Mutating a nanobody against a phage tail assembly protein

The target, a phage tail assembly protein from Halomonas: MDEHGTPEYLTYSGDGHCDIELDRMVTLASGVEVGALRMREPTVEDQVRHDEAKGSEAAKEIATMAHLCEMSPDDIKRLPLKSYKRLQEAYQGFLL

The starting nanobody: QVQLQESGGGLVQPGGSLRLSCAASGLTFSIRRMGWFRQAPGKEREFVAMIFRRTGLTDYADSVKGRFTISRDNGKNTVYLQMDSLKPEDTAVYYCAAGSKLTQYHREPEQYDSWGQGTQVTVSS

Backbone model:
Amino acid sequence: MDEHGTPEYLTYSGDGHCDIELDRMVTLASGVEVGALRMREPTVEDQVRHDEAKGSEAAKEIATMAHLCEMSPDDIKRLPLKSYKRLQEAYQGFLL
Amino acid sequence: QVQLQESGGGLVQPGGSLRLSCAASGLTFSIRRMGWFRQAPGKEREFVAMIFRRTGLTDYADSVKGRFTISRDNGKNTVYLQMDSLKPEDTAVYYCAAGSKLTQYHREPEQYDSWGQGTQVTVSS
């Protein structure tokens, strides 16, 4: 945690993004190795897209995370759960 | 404003070793990652290796895996590239780079906002 209660692995920028450090390198479905991800701030349009999407709640959340991080749903599904939890935390930080 | 200074380049025979250093100065608190790129004459600048400043996680181009090792000092403002088992195709100008933002595209030169002047590495018999 930094001095403002934000986890050290999350950095919110003034340009509407959150930088998310991972605890390990992850190979995405494309074969690309990543150690960090970048999420844009969700909009009302993103929430509408989520609410109108079909599929399980898990599938809809994965699609939303993929959209916000400019990744594919397959890339998100390849993440360790610990890494995915960091995405969830980053998303929640935009809502506060 | 971050300044990067490379050192340690030179001439070496195939199979030999070199160690490059890159010292960062200036507003170094902004650095999130540091890495090495290289450019041979007539070719595009290509990714070699990088290290995330806080986590220490590393990534390498496939062409150098197992032969090159990126590391950092305790202050995290100096990075090293240990180059072993050097081949003639490793001949290039090696550039140190630093990035102030985290991204999944860390192999792309456009994602780095500070660059050194380069140090020549020549591998020839």
């Amino acid at each position: 945690m930094d001095e403002h209660g934000t986890p050290e692995y999350l950095t919110y920028s003034g340009d509407g993004h959150c930088d998310i450090e991972l605890d390990r390198m992850v190979t995405l479905a494309s074969g690309v190795e990543v150690g960090a991800l970048r999420m844009r701030e969700p909009t009302v349009e993103d929430q509408v897209r989520h609410d109108e999407a079909k599929g399980s709640e898990a599938a809809k959340e994965i699609a939303t995370m993929a959209h916000l991080c400019e990744m594919s749903p397959d890339d998100i599904k390849r993440l360790p759960l610990k890494s995915y939890k960091r995405l969830q935390e980053a998303y929640q930080g935009f809502l506060l | 404003q971050v300044q990067l200074q490379e050192s340690g380049g030179g001439l070496v025979q195939p199979g030999g070793s070199l160690r490059l250093s890159c010292a960062a100065s200036g507003l170094t608190f902004s650095i999130r990652r540091m890495g090495w790129f290289r450019q041979a004459p007539g070719k595009e600048r290509e990714f070699v290796a990088m290290i995330f400043r806080r986590t220490g996680l590393t990534d390498y181009a496939d062409s150098v895996k197992g032969r090159f090792t990126i590391s950092r000092d305790n202050g995290k403002n100096t990075v090293y590239l240990q180059m072993d088992s050097l081949k003639p195709e490793d001949t290039a100008v090696y550039y140190c780079a630093a990035g102030s933002k985290l991204t999944q595209y860390h192999r792309e030169p456009e994602q780095y906002d500070s660059w050194g002047q380069g140090t020549q590495v020549t591998v020839s018999s």

Residues are numbered sequentially along each chain, without an antibody numbering scheme. The site is largely made of target strands and loops, where the acidic Glu8, Asp15, Asp19 and Glu21 accompany the nonpolar Met25, Val34 and Ala36. The binder engages it through the loops CDR2 and CDR3. Every structure, and every gain, loss or tie in binding, is a computed estimate rather than a measurement. Each trial mutates the parent sequence, meaning the best binder so far, and is compared with it.

1. The model's output for Arg33Ala is improved binding. Neither side chain at this CDR1 position keeps a steady contact with the target, so the benefit is probably indirect. Binder Arg32 now rests against target Thr11, binder Thr103 meets target Arg38, and binder Gln104 forms a backbone hydrogen bond with target Ala36, while binder Thr55 leaves target Glu21. Removing a long side chain may let its neighbours settle. Ala33 is carried forward.

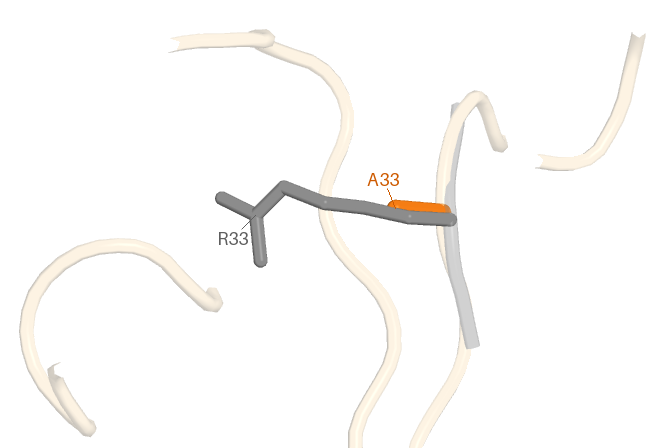
Arg33Ala, with the old side chain gray and the new one orange; target residues, blue in the close-ups, are too distant to appear here. Throughout, dashed lines are the polar contacts of just the one model drawn; the text goes by what most predictions agree on, which may be fewer bonds.

2. With Asp59Tyr + Tyr105Asn, predicted binding worsens sharply. In the parent, CDR2 Asp59 touches target Met25 and lies near the like-charged target Glu33, while CDR3 Tyr105 hydrogen-bonds to target Glu70. The variant cannot be placed reliably. Added bulk at 59 or shorter reach at 105 could be responsible, but the trial cannot separate them.

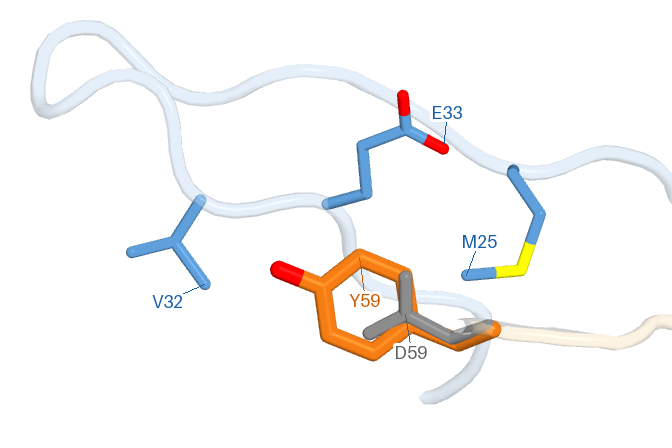
Asp59Tyr near target Met25, Val32 and Glu33, with the variant overlaid on the parent's pose.

3. Computationally, the binder carrying Leu102Tyr compares very unfavorably with the parent. Leu102, in CDR3, lies against target Asp19, Glu21 and Ala36, and its backbone hydrogen-bonds to Asp19. With tyrosine, no dependable binding arrangement emerges, suggesting that the space is too small for an aromatic ring.

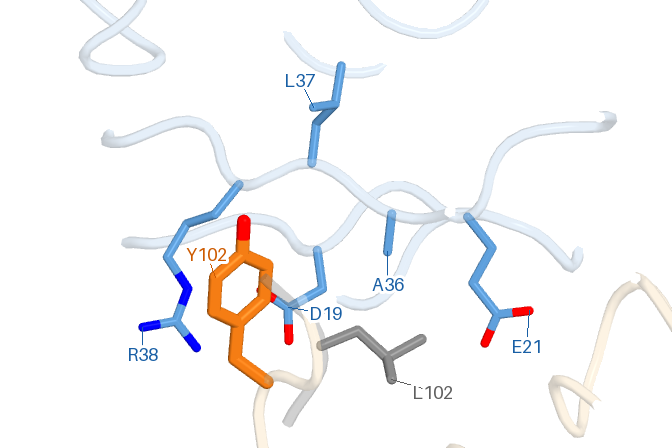
Leu102Tyr with target Asp19, Glu21, Ala36, Leu37 and Arg38.

4. Arg32Trp likely makes the binder much looser. In CDR1, Arg32 hydrogen-bonds to target Thr11 and forms salt bridges with target Asp19 and Glu21. The variant's position on the target is uncertain. A rigid, uncharged indole is plausibly a poor replacement for a flexible cation beside this acidic patch.

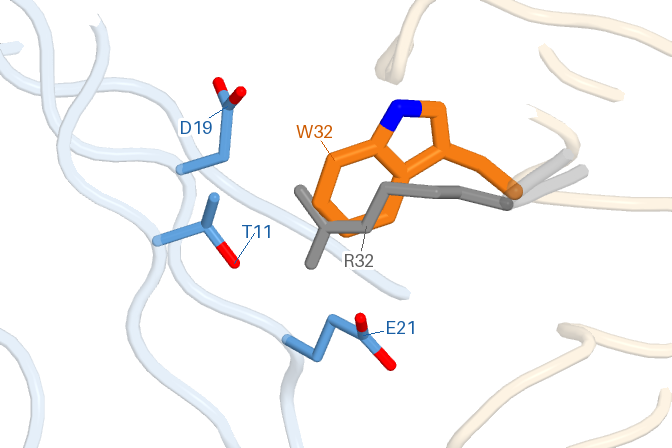
Arg32Trp with target Thr11, Asp19 and Glu21.

5. For Asp59Trp, the model reports greatly impaired binding. Tryptophan keeps the contact with target Met25, adds contacts with target Val32 and Glu33, and removes the like-charge pairing, although binder Arg32 loses its packing against target Thr11. These changes hardly explain so large a loss, and they show that touching more of the target need not help.

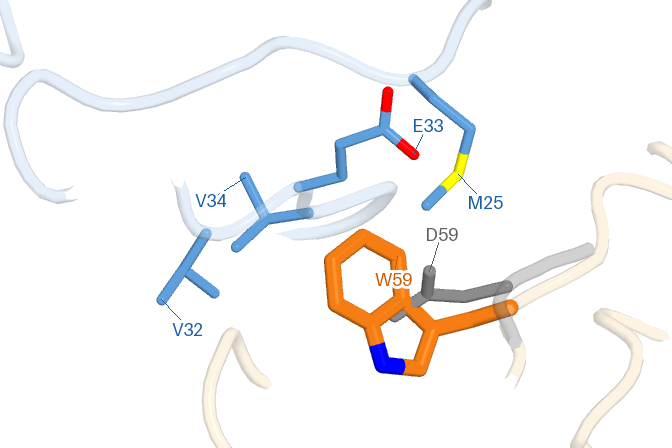
Asp59Trp with target Met25, Val32, Glu33 and Val34.

6. The predicted consequence of His106Tyr is that binding worsens greatly. CDR3 His106 only grazes target Met25, Glu33, Val34 and Gly35, whereas tyrosine lies against Val34 and hydrogen-bonds to the Glu33 backbone. The new contacts look favorable and do not account for the result; the larger ring may carry a steric cost.

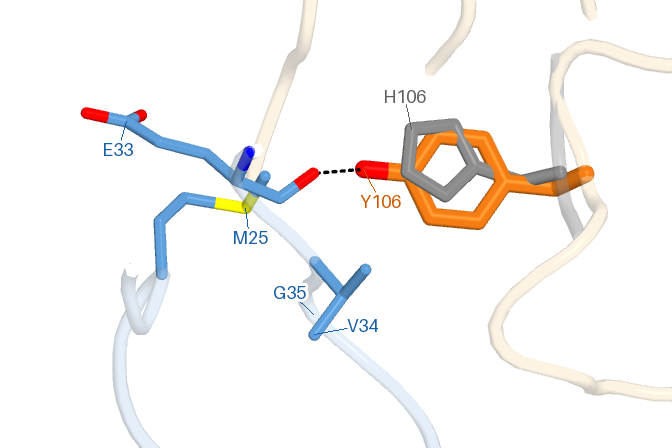
His106Tyr with target Met25, Glu33, Val34 and Gly35.

7. In the calculation, the binder carrying Leu102Val binds comparably to the parent. Valine keeps the backbone hydrogen bond to target Asp19 and the contacts with Asp19 and Glu21, but falls short of target Ala36. Binder Arg54 gains contact with target Tyr9, while salt bridges lapse from binder Arg32, Arg54 and Lys101 to target Glu21, Glu8 and Asp15, respectively. Position 102 apparently tolerates shrinking better than enlargement. The parent retains leucine.

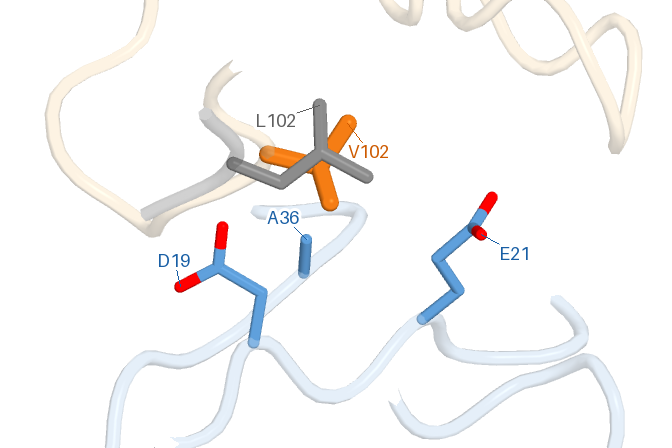
Leu102Val with target Asp19, Glu21 and Ala36.

8. Phe52Tyr is expected to make the binder tighter. This CDR2 ring lies over target Met25, Gly35 and Ala36. Tyrosine preserves those contacts and adds a hydrogen bond to the Gly35 backbone, which probably explains the gain. Meanwhile, binder His106 settles against target Val34, and binder Gln104 loses contact with target Val34 and Leu37 and its backbone bond to Ala36. Tyr52 joins the parent sequence.

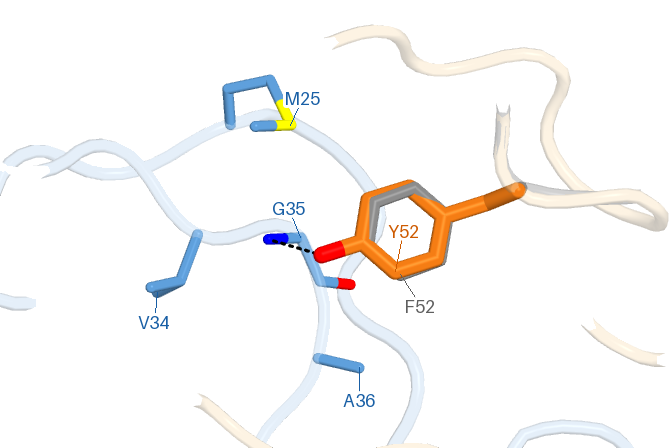
Phe52Tyr with target Met25, Val34, Gly35 and Ala36.

9. The model returns essentially unaltered binding for Arg32Lys. Lysine keeps the hydrogen bond to target Thr11 but gives up the packing there and the salt bridges to target Asp19 and Glu21. Binder Gln104 trades a hydrogen bond to the backbone of target Arg38 for one to that of target Glu70. The salt bridges thus seem dispensable when a flexible, positive donor remains. The parent is unchanged.

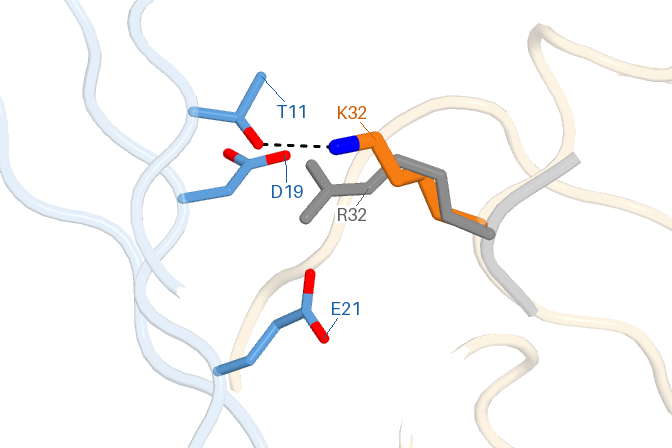
Arg32Lys with target Thr11, Asp19 and Glu21.

10. With Arg32Lys + Thr103Ser, predicted binding improves. Lys32 again keeps only its hydrogen bond to target Thr11, and CDR3 Ser103 touches target Arg38 as threonine did. Binder Gln104 regains its backbone bond with target Ala36, while binder Tyr52 loses contact with that residue. Because Arg32Lys alone is neutral, the gain points to serine, by itself or in partnership with lysine. Removing a methyl group may ease the loop's fit. Both mutations are carried forward.

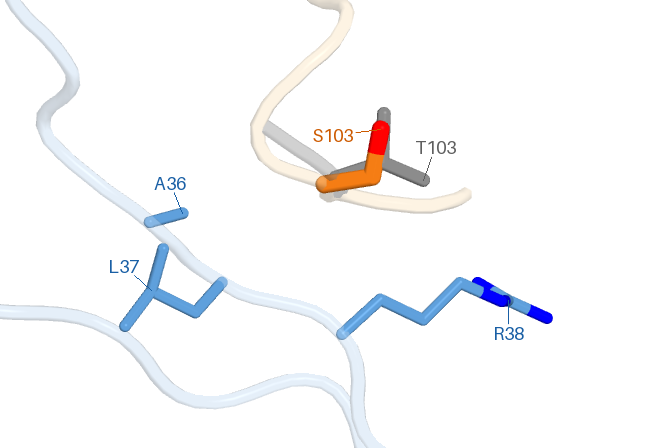
Thr103Ser with target Ala36, Leu37 and Arg38.

11. Computationally, the binder carrying Tyr52Glu + Arg54Leu fares far worse than the parent. The pair removes the ring that contacts target Met25 and Gly35, together with the CDR2 arginine that lies along target Glu8 and forms a salt bridge with target Glu21. No trustworthy complex results. Both mutations make the binder more negative near an acidic surface, a plausible liability, but their separate effects are unknown.

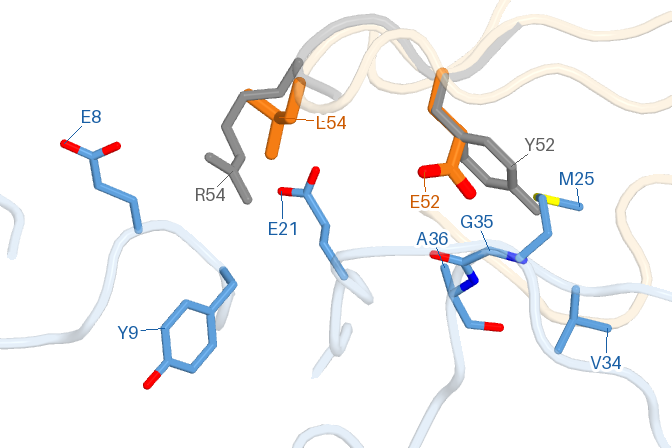
Tyr52Glu + Arg54Leu overlaid on the parent's pose, with target Glu8, Tyr9, Glu21, Met25, Val34, Gly35 and Ala36.

12. Thr55Pro likely loosens binding substantially. CDR2 Thr55 merely brushes target Glu21 and Leu22, and proline makes no lasting contact. Binder Arg54 loses its packing against target Glu21, binder Asp59 shifts from target Met25 to Glu33, and binder Gln104 reaches target Leu37. Proline restricts the backbone and lacks an amide hydrogen, so it may distort the loop that positions its neighbours.

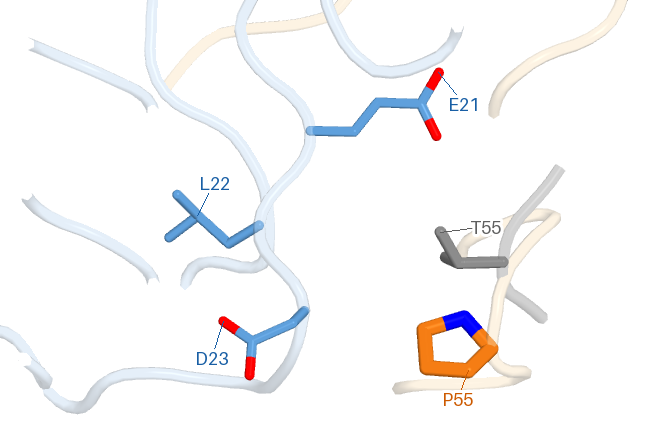
Thr55Pro with target Glu21, Leu22 and Asp23.

13. The model's output for Thr58Asp is essentially unchanged binding. Both side chains at this CDR2 position make only glancing contact with target Met25, so the added charge probably lies too far out to matter. The parent keeps threonine.

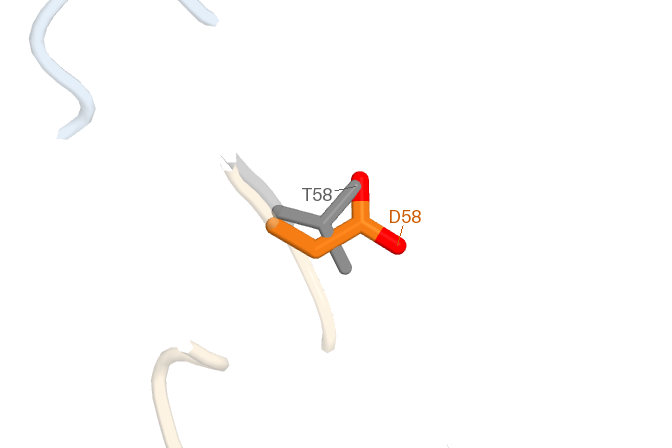
Thr58Asp, with no target residue near enough to draw.

14. When Tyr52Leu is modelled, binding worsens. Leucine still touches target Gly35 but loses the hydrogen bond to its backbone and the contact with target Met25. Binder Gln104 gains contacts with target Val34 and Leu37, evidently without compensating. Hydrophobicity alone seems insufficient here; the reach of the ring and its hydroxyl both appear useful.

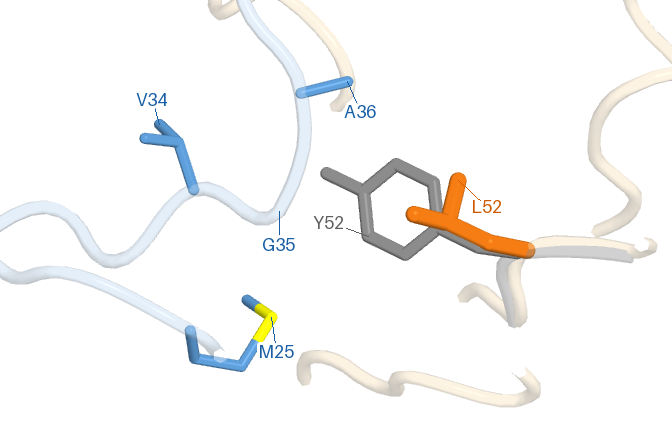
Tyr52Leu with target Met25, Val34, Gly35 and Ala36.

15. In the calculation, the binder carrying Arg54Lys + Lys101Phe compares unfavorably with the parent. Lys54 preserves the salt bridge to target Glu21 and replaces packing against target Glu8 with a hydrogen bond to its backbone. In CDR3, Phe101 lies against target Arg38, relieving a like-charge pairing but forfeiting the salt bridge to target Asp15. That bridge also lapses in trial 7 without a net penalty, so it may not be the cause, and neither mutation is tested alone.

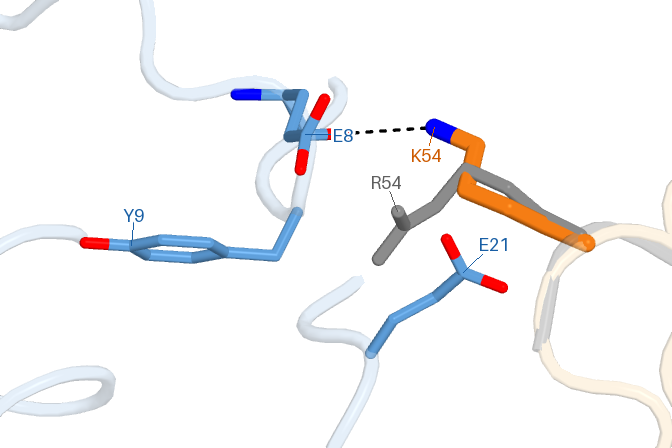
Arg54Lys with target Glu8, Tyr9 and Glu21.

16. Leu57Thr is predicted to make the binder far looser. CDR2 Leu57 covers target Arg24 and Met25, whereas the shorter, more polar threonine reaches only Met25. Binder Asp59 moves from Met25 to target Glu33, and binder Gln104 and Arg107 pick up target Leu37 and Val32, respectively. The loss of nonpolar cover around Arg24 and Met25 probably outweighs these additions.

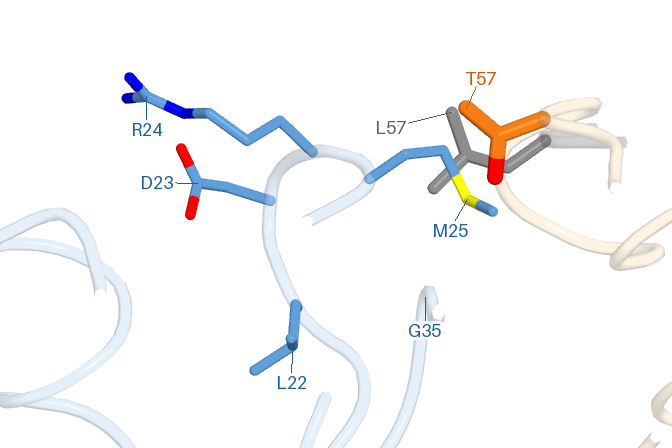
Leu57Thr with target Leu22, Asp23, Arg24, Met25 and Gly35.

17. For His106Phe, the model reports severely impaired binding. In the present parent, His106 hydrogen-bonds to the backbone of target Glu33 and rests against target Val34; phenylalanine sustains neither contact. Binder Lys32 and Leu102 also lose their hydrogen bonds to target Thr11 and Asp19, and binder Ser103 leaves target Arg38. Since tyrosine makes the Glu33 bond yet also fares badly, histidine's compact size probably matters along with its polarity.

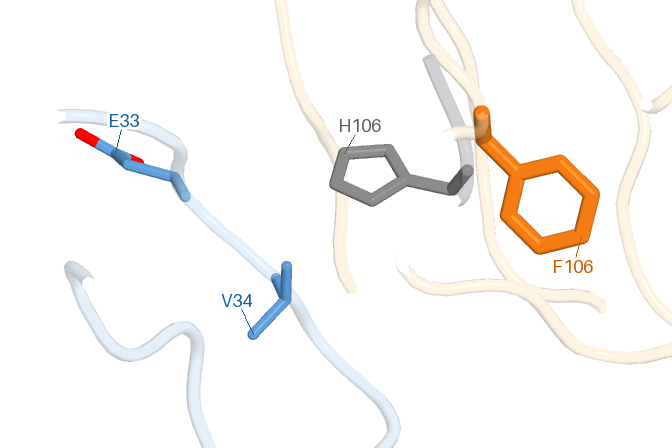
His106Phe with target Glu33 and Val34.

The best design overall comes from trial 10 and carries Arg32Lys + Arg33Ala + Phe52Tyr + Thr103Ser. Its interface is modelled with confidence, and it is predicted to bind far better than the starting nanobody.

Its sequence: QVQLQESGGGLVQPGGSLRLSCAASGLTFSIKAMGWFRQAPGKEREFVAMIYRRTGLTDYADSVKGRFTISRDNGKNTVYLQMDSLKPEDTAVYYCAAGSKLSQYHREPEQYDSWGQGTQVTVSS

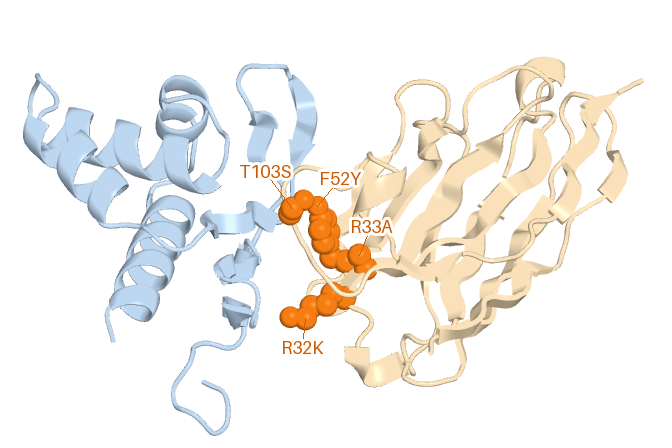
The final complex, with the target pale blue, the binder pale orange and side chains that differ from the start as orange spheres.

For this target, the predictions favor a binder that combines close packing with hydrogen bonds to the target's backbone. In CDR2, they favor tyrosine at 52 to meet target Met25 and Gly35, and leucine at 57 to cover target Arg24 and Met25. In CDR3, they favor leucine or valine at 102 beside target Asp19 and Glu21, serine at 103 against target Arg38, and histidine at 106 beside target Glu33 and Val34. In CDR1, alanine is preferred to arginine at 33, and 32 suits a flexible cation that bonds to target Thr11, with lysine the version tested alongside Ser103.

The best model also pairs binder Arg54, Lys101 and Tyr105 with target Glu21, Asp15 and Glu70, and bonds binder Gln104 to the backbone of target Ala36, Arg38 and Cys69, although no trial isolates these binder residues. The predictions disfavor bulky aromatic replacements at binder positions 32, 59, 102 and 106, proline at 55, leucine at 52 and threonine at 57.